The starting design is an 85-residue helical minibinder, and its target is a DUF1934 domain-containing protein from a Clostridiaceae bacterium.

Target sequence: MIKVNIRISSNFQERPDAISSGTFEMKDGQHILQWFQLPEKDEPFGAQYILTYKIGSGILDISRTGNVVSKMRFCSGARTRGELATPEGCFELEIYTHLLVVPDGPNDEAHLVYDLTFLGQEPMRNELRIFLTKNDDEN

Starting binder sequence: MSEEFKRKLEKYLDKISPEERREVVKNLQKAAKDLVEAAGYNPDTVTVREIWNVIKDDPSPEAEHAREVYYVLYYIVSEQVRMSQ

The two are predicted to dock like this:
Amino acid sequence: MIKVNIRISSNFQERPDAISSGTFEMKDGQHILQWFQLPEKDEPFGAQYILTYKIGSGILDISRTGNVVSKMRFCSGARTRGELATPEGCFELEIYTHLLVVPDGPNDEAHLVYDLTFLGQEPMRNELRIFLTKNDDEN
Amino acid sequence: MSEEFKRKLEKYLDKISPEERREVVKNLQKAAKDLVEAAGYNPDTVTVREIWNVIKDDPSPEAEHAREVYYVLYYIVSEQVRMSQ
């Protein structure tokens, strides 16, 4: 388990990059990245993220726990399922992944480009970049 | 569905409380399930894509109502997705 600094860039909603810390781990044939989103207006207790990539499968799962709970599955060039549980209701999403690059170490980048579709409506295009750097800080 | 109707609906949904939106979602999800059953589909097995392909170009009042229900749910979900990213 390796401590990492995390910078998250998203073109959705044109917000500034999010800075966080987390852990990167290679275990049981999986890459596991975990990080915590610090409290903010819409997430007063923060949110926990877990990214899991099973090596050789081409499948990446990202789960989120907070006021909004989500479970999103990504597979390059495929339609997969996502779930979103919010204070206003629970919803199932269709995901189509255009680009899926997973990190291969604690100094690396994840890069996802995908469409979220709900009830056959206009897709919501997202781009997500997660930059990892090994954290050598003590305590 | 007209762009003016969509804008009016979005303004209404933005004004109501999260608790009121939760009731709207609950009622519309039930209405969507009832519409699917009335069209002869099993709501537990039919895909959203299949249903949308049936109703998107159907001129009937029932299909128009179904499209309105789906748009309201879509608008609410799209806001939740934006806030969770």
């Amino acid at each position: 388990m390796i401590k990492v600094n995390i910078r998250i860039s998203s073109n959705f909603q044109e917000r500034p990059d999010a800075i966080s810390s987390g852990t990167f781990e290679m275990k049981d044939g999986q890459h596991i990245l975990q990080w915590f989103q610090l409290p903010e207006k819409d997430e007063p207790f923060g949110a926990q993220y877990i990214l899991t990539y099973k090596i050789g499968s081409g499948i990446l799962d990202i789960s989120r726990t907070g006021n909004v709970v989500s479970k999103m599955r990504f597979c390059s060039g495929a339609r997969t399922r996502g779930e979103l549980a919010t204070p206003e209701g629970c919803f199932e999403l269709e995901i189509y992944t255009h680009l899926l690059v997973v990190p291969d170490g604690p100094n690396d980048e994840a890069h996802l480009v995908y469409d979220l579709t709900f009830l056959g409506q206009e897709p919501m295009r997202n781009e997500l970049r997660i930059f990892l750097t090994k954290n050598d800080d003590e305590n | 569905m007209s762009e003016e109707f969509k804008r009016k609906l979005e303004k209404y949904l933005d004004k109501i409380s999260p608790e009121e939106r939760r009731e709207v979602v609950k009622n519309l999800q039930k209405a969507a399930k009832d519409l699917v059953e009335a069209a002869g589909y099993n709501p537990d097995t039919v895909t959203v894509r299949e249903i949308w392909n049936v109703i998107k170009d159907d001129p009937s009042p029932e299909a128009e109502h179904a499209r309105e229900v789906y748009y309201v749910l879509y608008y609410i979900v799209s806001e939740q997705v934006r806030m969770s990213q």

The binder's fourth helix lies across the target's Phe91, Phe118 and Leu119 and reaches toward its Phe12. The second helix meets target Glu88 and Phe91, and the third touches target Leu119 and Gly120. All structures and outcomes here are computed, and none has been confirmed by experiment. Each round makes a substitution in the binder and compares it with the baseline, the best design so far.

## Round 1: position 74

Problem: Is Tyr74Leu positive, negative or null for predicted affinity?

Solution: Negative, most likely. Binder Tyr74, on the fourth helix, rests against target Phe118 and Gln121 and hydrogen-bonds to the backbone of target Glu122. The leucine variant cannot be placed reliably. Leucine has neither ring nor hydroxyl, so it probably cannot fill both roles. Tyrosine stays.

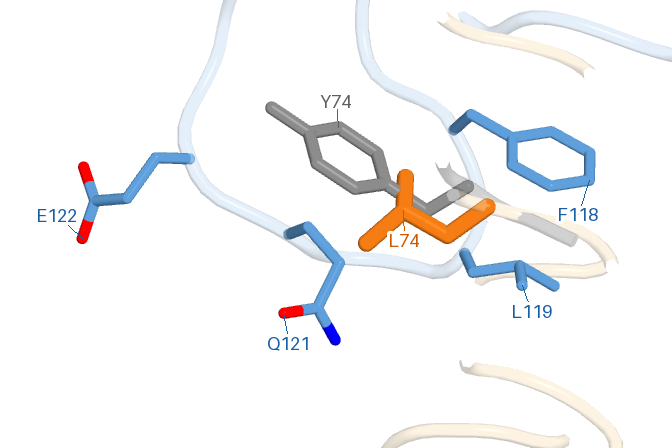
Tyr74Leu, with the old side chain gray, the new one orange, and target Phe118, Gln121 and Glu122 blue. Throughout, dashed lines are the polar contacts of just the one model drawn; only those that persist from model to model count as bonds in the text.

## Round 2: position 73

Problem: Is the Leu73Tyr variant expected to keep, gain or lose binding?

Solution: It is likely to lose binding. Neighboring binder Leu73 nestles against target Phe118 and Leu119, while tyrosine leaves the binding arrangement uncertain. A larger, rigid ring may fit this nonpolar spot poorly. The baseline is unchanged.

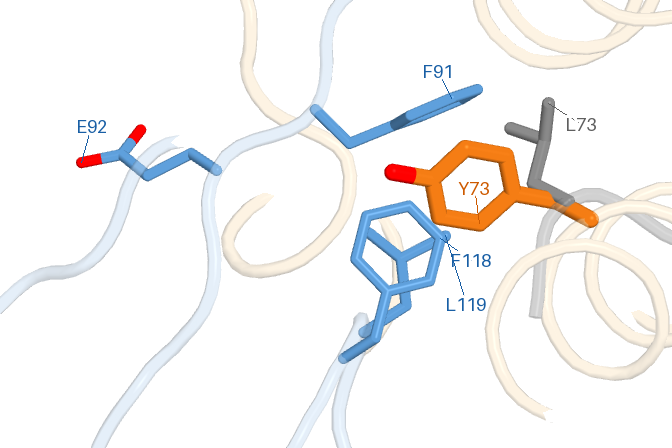
Leu73Tyr laid onto the earlier design's pose, near target Phe91, Phe118 and Leu119.

## Round 3: position 81

Problem: If we swap in Val81Arg, does the binder hold on any differently?

Solution: Yes, it is predicted to lose hold. Farther along the fourth helix, binder Val81 touches target Leu116 and Met124. No dependable complex emerges with arginine, plausibly because burying a charge among hydrophobic side chains is costly. Valine remains.

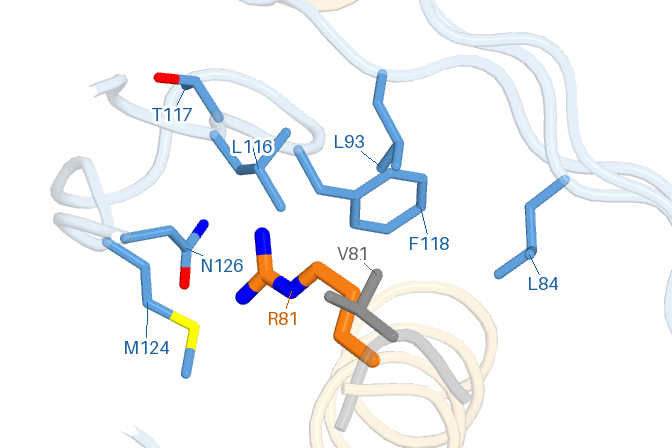
Val81Arg near target Leu84, Leu93, Leu116 and Met124.

## Round 4: position 80

Problem: What happens to binding if we go with Gln80Arg?

Solution: Predicted binding improves greatly. Binder Gln80, also on the fourth helix, leans on target Thr86 and hydrogen-bonds to target Glu88. Arginine keeps the Thr86 contact and forms a salt bridge with Glu88, and this charge pairing probably drives the gain.

Elsewhere, binder Ile76, Val77 and Val81 pick up contacts with target Glu88, Leu119 and Phe118, respectively. Binder Gln29 and Trp52 lose hydrogen bonds to the target backbone, and binder Arg49 no longer lies close to the like-charged target Arg79. Gln80Arg enters the baseline.

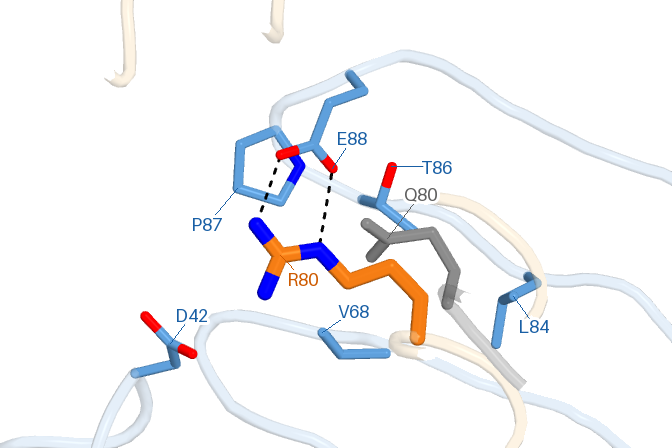
Gln80Arg beside target Thr86, Pro87 and Glu88.

## Round 5: position 81

Problem: After Val81Leu, how well does this binder bind?

Solution: About as well as before, by prediction. Binder Val81 now touches target Phe12 and Phe118. Leucine keeps Phe118, gives up Phe12 and reaches target Leu84, Leu93 and Leu116. The site seems to accept either aliphatic residue, so the baseline keeps valine.

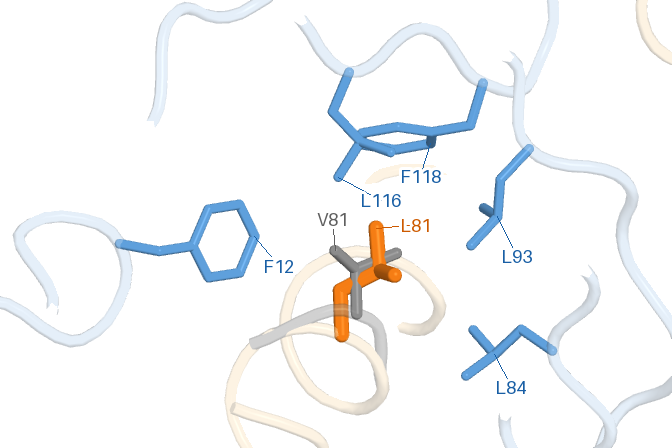
Val81Leu among target Phe12, Leu84, Leu93, Leu116 and Phe118.

## Round 6: position 78

Problem: A quick check on Ser78Ile: gain, loss or wash?

Solution: A large predicted loss. Binder Ser78, on the fourth helix, sits against target Phe118, whereas isoleucine meets target Met124. Binder Val77 loses target Leu119, and binder Val81 trades target Phe118 for Leu93. The branched side chain may nudge the helix out of its seat. Serine is retained.

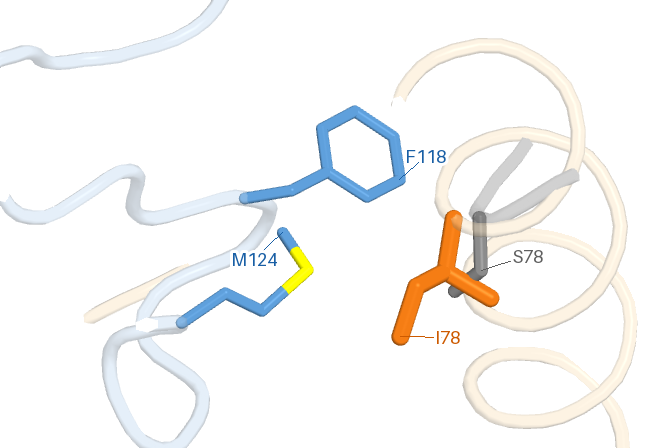
Ser78Ile with target Phe118 and Met124.

## Round 7: position 73

Problem: How does Leu73Phe rate for affinity: positive, negative or null?

Solution: Strongly negative, most likely. In this baseline, binder Leu73 contacts target Phe91 and Leu119. Phenylalanine touches the same residues, though binder Arg21 stops packing against target Glu88. These contacts hardly explain so large a drop, but together with tyrosine the result suggests that aromatic rings fit poorly here. Leucine stays.

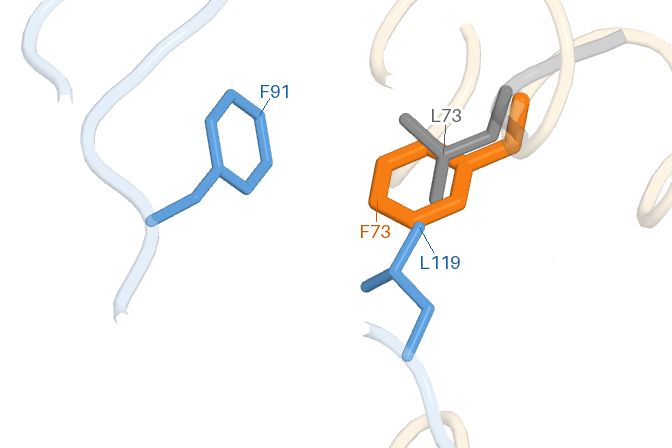
Leu73Phe against target Phe91 and Leu119.

## Round 8: position 71

Problem: Should we expect Tyr71Ala to keep, gain or lose binding?

Solution: It is likely to lose a great deal. Binder position 71, on the fourth helix, only grazes target Gln121 with either side chain. Binder Val77 and Val81 lose target Leu119 and Phe118, respectively, and binder Arg49 approaches target Arg79 again. Meanwhile, binder Val25 gains target Glu88, and binder Gln29 regains its hydrogen bond to the backbone of target Cys90.

The direct contact does not account for the loss. The tyrosine may support the binder's own fold, and it is kept.

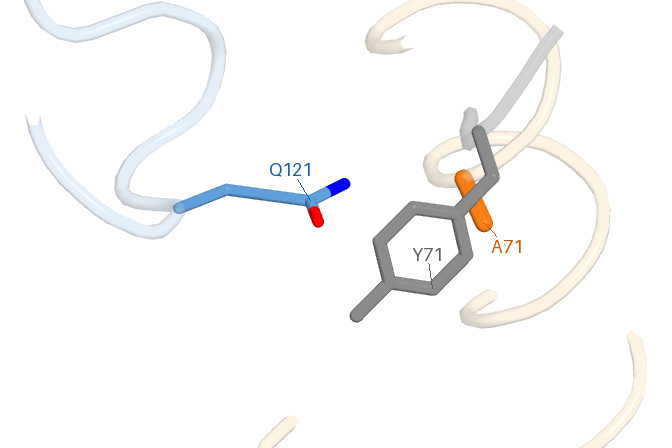
Tyr71Ala near target Gln121, with the old binder laid onto the new pose.

## Round 9: position 80

Problem: Does swapping in Arg80Leu change the binder's hold?

Solution: Yes, its predicted hold is far weaker. Binder Arg80 lies against target Thr86 and pairs with target Glu88. Leucine cannot make that salt bridge, and its complex cannot be modelled with confidence. A nonpolar chain is apparently no replacement for the charge, so arginine remains.

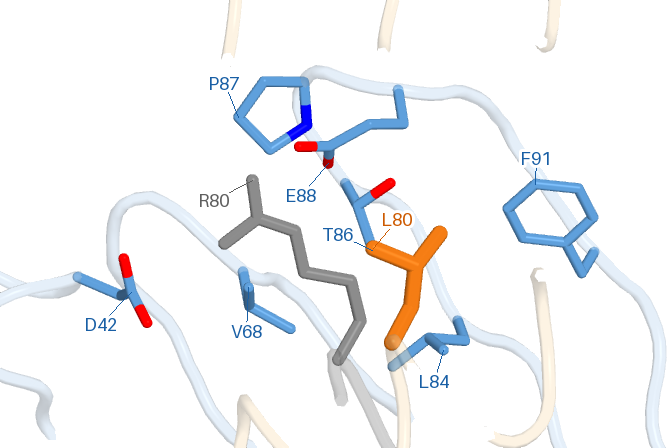
Arg80Leu near target Thr86, Pro87 and Glu88.

## Round 10: position 48

Problem: What becomes of binding with Val48Pro?

Solution: It is predicted to improve. Binder position 48, early in the third helix, contacts target Leu119 as either valine or proline. The surrounding contacts shift just as they do with Tyr71Ala, which fares far worse, so they cannot explain the gain alone. Proline often suits a helix's first turn and may steady this one. Val48Pro joins Gln80Arg in the baseline.

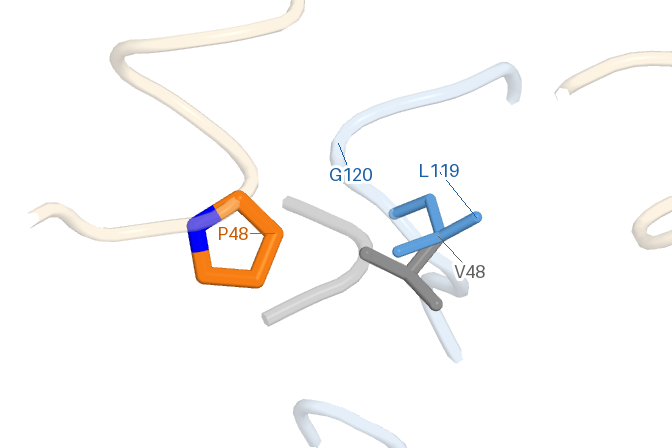
Val48Pro by target Leu119 and Gly120, with the old binder laid onto the new pose.

## Round 11: position 70

Problem: How well does the binder bind after Tyr70His?

Solution: Probably less well than before. Binder Tyr70, on the fourth helix, covers target Leu119 and Gln121, and its backbone hydrogen-bonds to Gln121. Histidine touches both, bonding to Gln121 and to the backbone of Leu119. Its smaller, more polar ring may bury this surface less well, despite the added hydrogen bonding. Tyrosine stays.

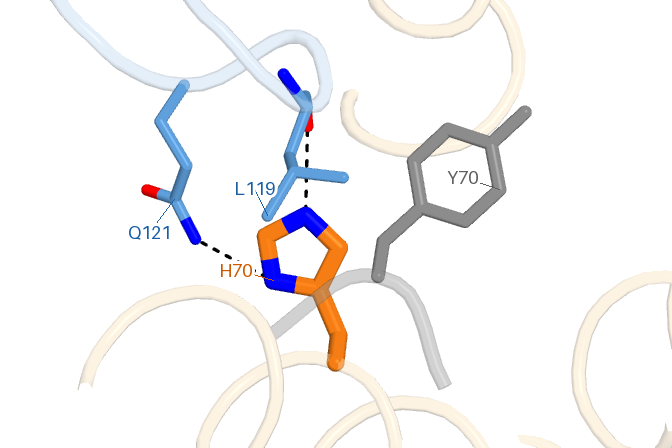
Tyr70His against target Leu119 and Gln121.

## Round 12: position 80

Problem: Is Arg80Glu a gain, a loss or a wash?

Solution: A large predicted loss. Binder Arg80 now touches target Thr86 and Pro87 while pairing with target Glu88. Glutamate keeps only the Thr86 packing and sets a negative charge beside Glu88, probably turning attraction into repulsion. Binder Ile76 also loses target Glu88, and binder Tyr70 stops packing on target Gln121. The baseline stands.

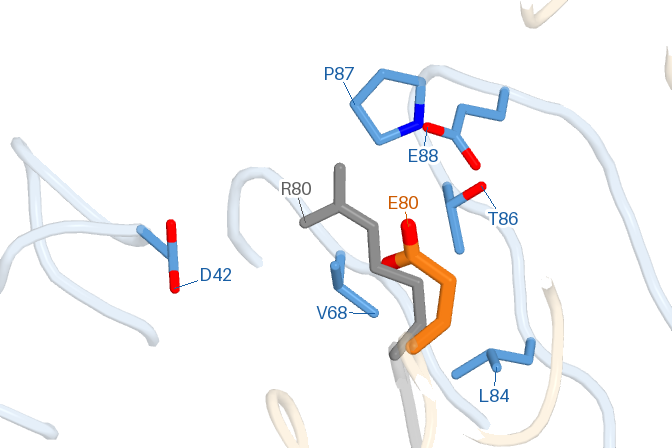
Arg80Glu beside target Thr86, Pro87 and Glu88.

## Round 13: position 80

Problem: Would you rate Arg80Gln positive, negative or null for affinity?

Solution: Strongly negative, most likely. The original glutamine still touches target Thr86 but lacks arginine's contact with target Pro87 and salt bridge to target Glu88. Binder Ile76 loses Glu88 too. Neutral polarity seems insufficient, which points again to positive charge. Arginine is retained.

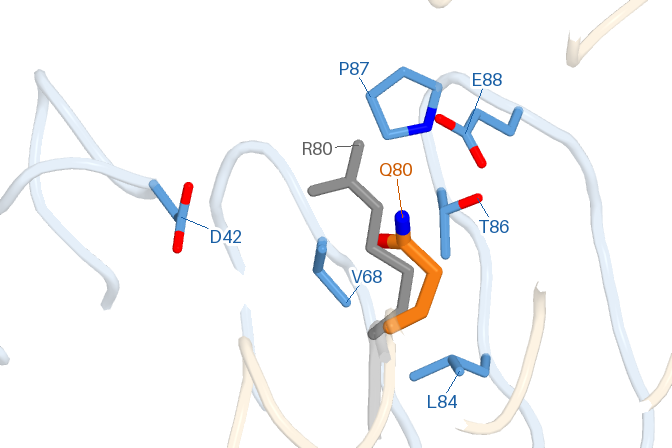
Arg80Gln with target Thr86, Pro87 and Glu88.

## Round 14: position 81

Problem: With Pro48 now in the binder, is Val81Leu expected to keep, gain or lose binding?

Solution: It is likely to keep it. Both residues touch target Leu116 and Met124, and leucine exchanges target Phe12 for Leu84 and Leu93. Trading one hydrophobic contact for another again appears to come out even. Valine stays.

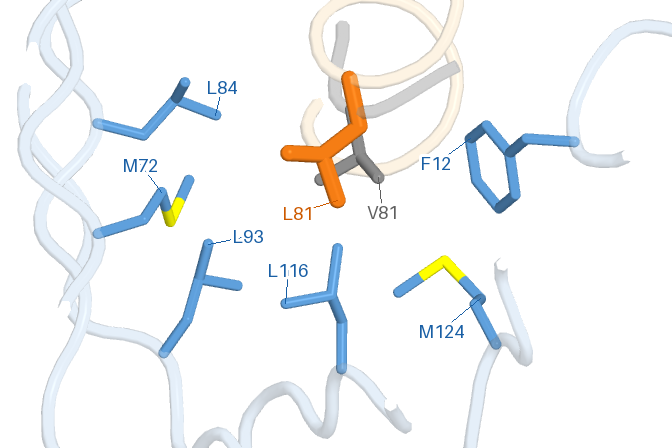
Val81Leu among target Phe12, Leu84, Leu93, Leu116 and Met124.

## Round 15: position 49

Problem: If we swap in Arg49Tyr, does the binder grip the target differently?

Solution: Yes, the predicted grip is much weaker. Binder Arg49, on the third helix, lies near target Arg79 but also forms a salt bridge with target Glu94. Tyrosine instead hydrogen-bonds to target Thr117 and rests on it and Gly120.

Binder Ser78, Val81 and Arg82 gain hydrophobic neighbors, but binder Gln29 loses its bond to target Cys90 and binder Tyr70 lets go of target Gln121. These losses and the missing salt bridge probably outweigh any relief from repulsion. Arginine remains.

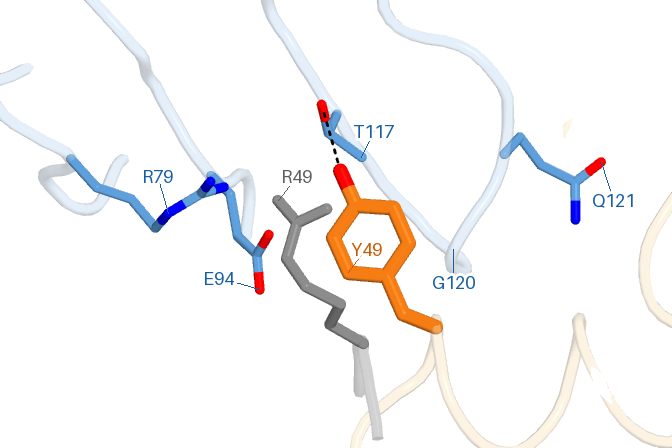
Arg49Tyr with target Arg79, Glu94, Thr117 and Gly120.

## Round 16: position 84

Problem: What happens to binding with Ser84Ala?

Solution: It is predicted to stay roughly unchanged. Binder Ser84, at the end of the fourth helix, touches target Arg64 and Val68, while alanine keeps only Arg64. The hydroxyl seems to contribute little. The baseline keeps serine.

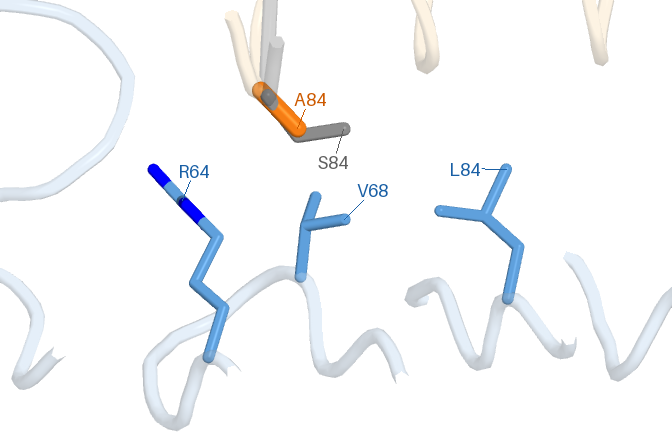
Ser84Ala near target Arg64 and Val68.

## What the target wants

The best design is Val48Pro + Gln80Arg. Its predicted binding is far better than the starting design's, and its interface is modelled with confidence.

Final binder sequence: MSEEFKRKLEKYLDKISPEERREVVKNLQKAAKDLVEAAGYNPDTVTPREIWNVIKDDPSPEAEHAREVYYVLYYIVSERVRMSQ

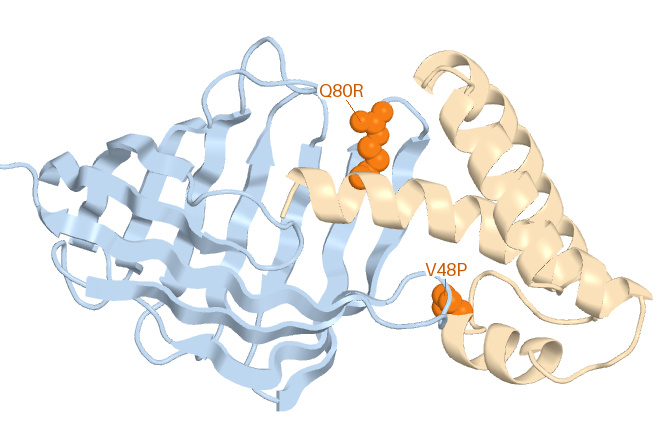
The final complex, with the target pale blue, the binder pale orange, and the side chains changed by Val48Pro + Gln80Arg as orange spheres.

The predictions favor a binder that surrounds a close hydrophobic fit with complementary charges. The clearest preference is arginine at binder position 80, joining binder Arg21 at target Glu88. Glutamine, leucine and glutamate all fare far worse there. Binder Arg49, which pairs with target Glu94, is also favored over tyrosine.

Across target Phe91, Phe118 and Leu119, the fourth helix does best with leucine at 73, a small serine at 78 and tyrosines at 70 and 74. Binder Tyr71 matters despite its slight contact, and proline beats valine at binder position 48. Binder position 81 accepts valine or leucine, and 84 accepts serine or alanine.

In the binder, the predictions argue against aromatic rings at 73, isoleucine's bulk at 78, arginine at 81, and smaller replacements for those three tyrosines.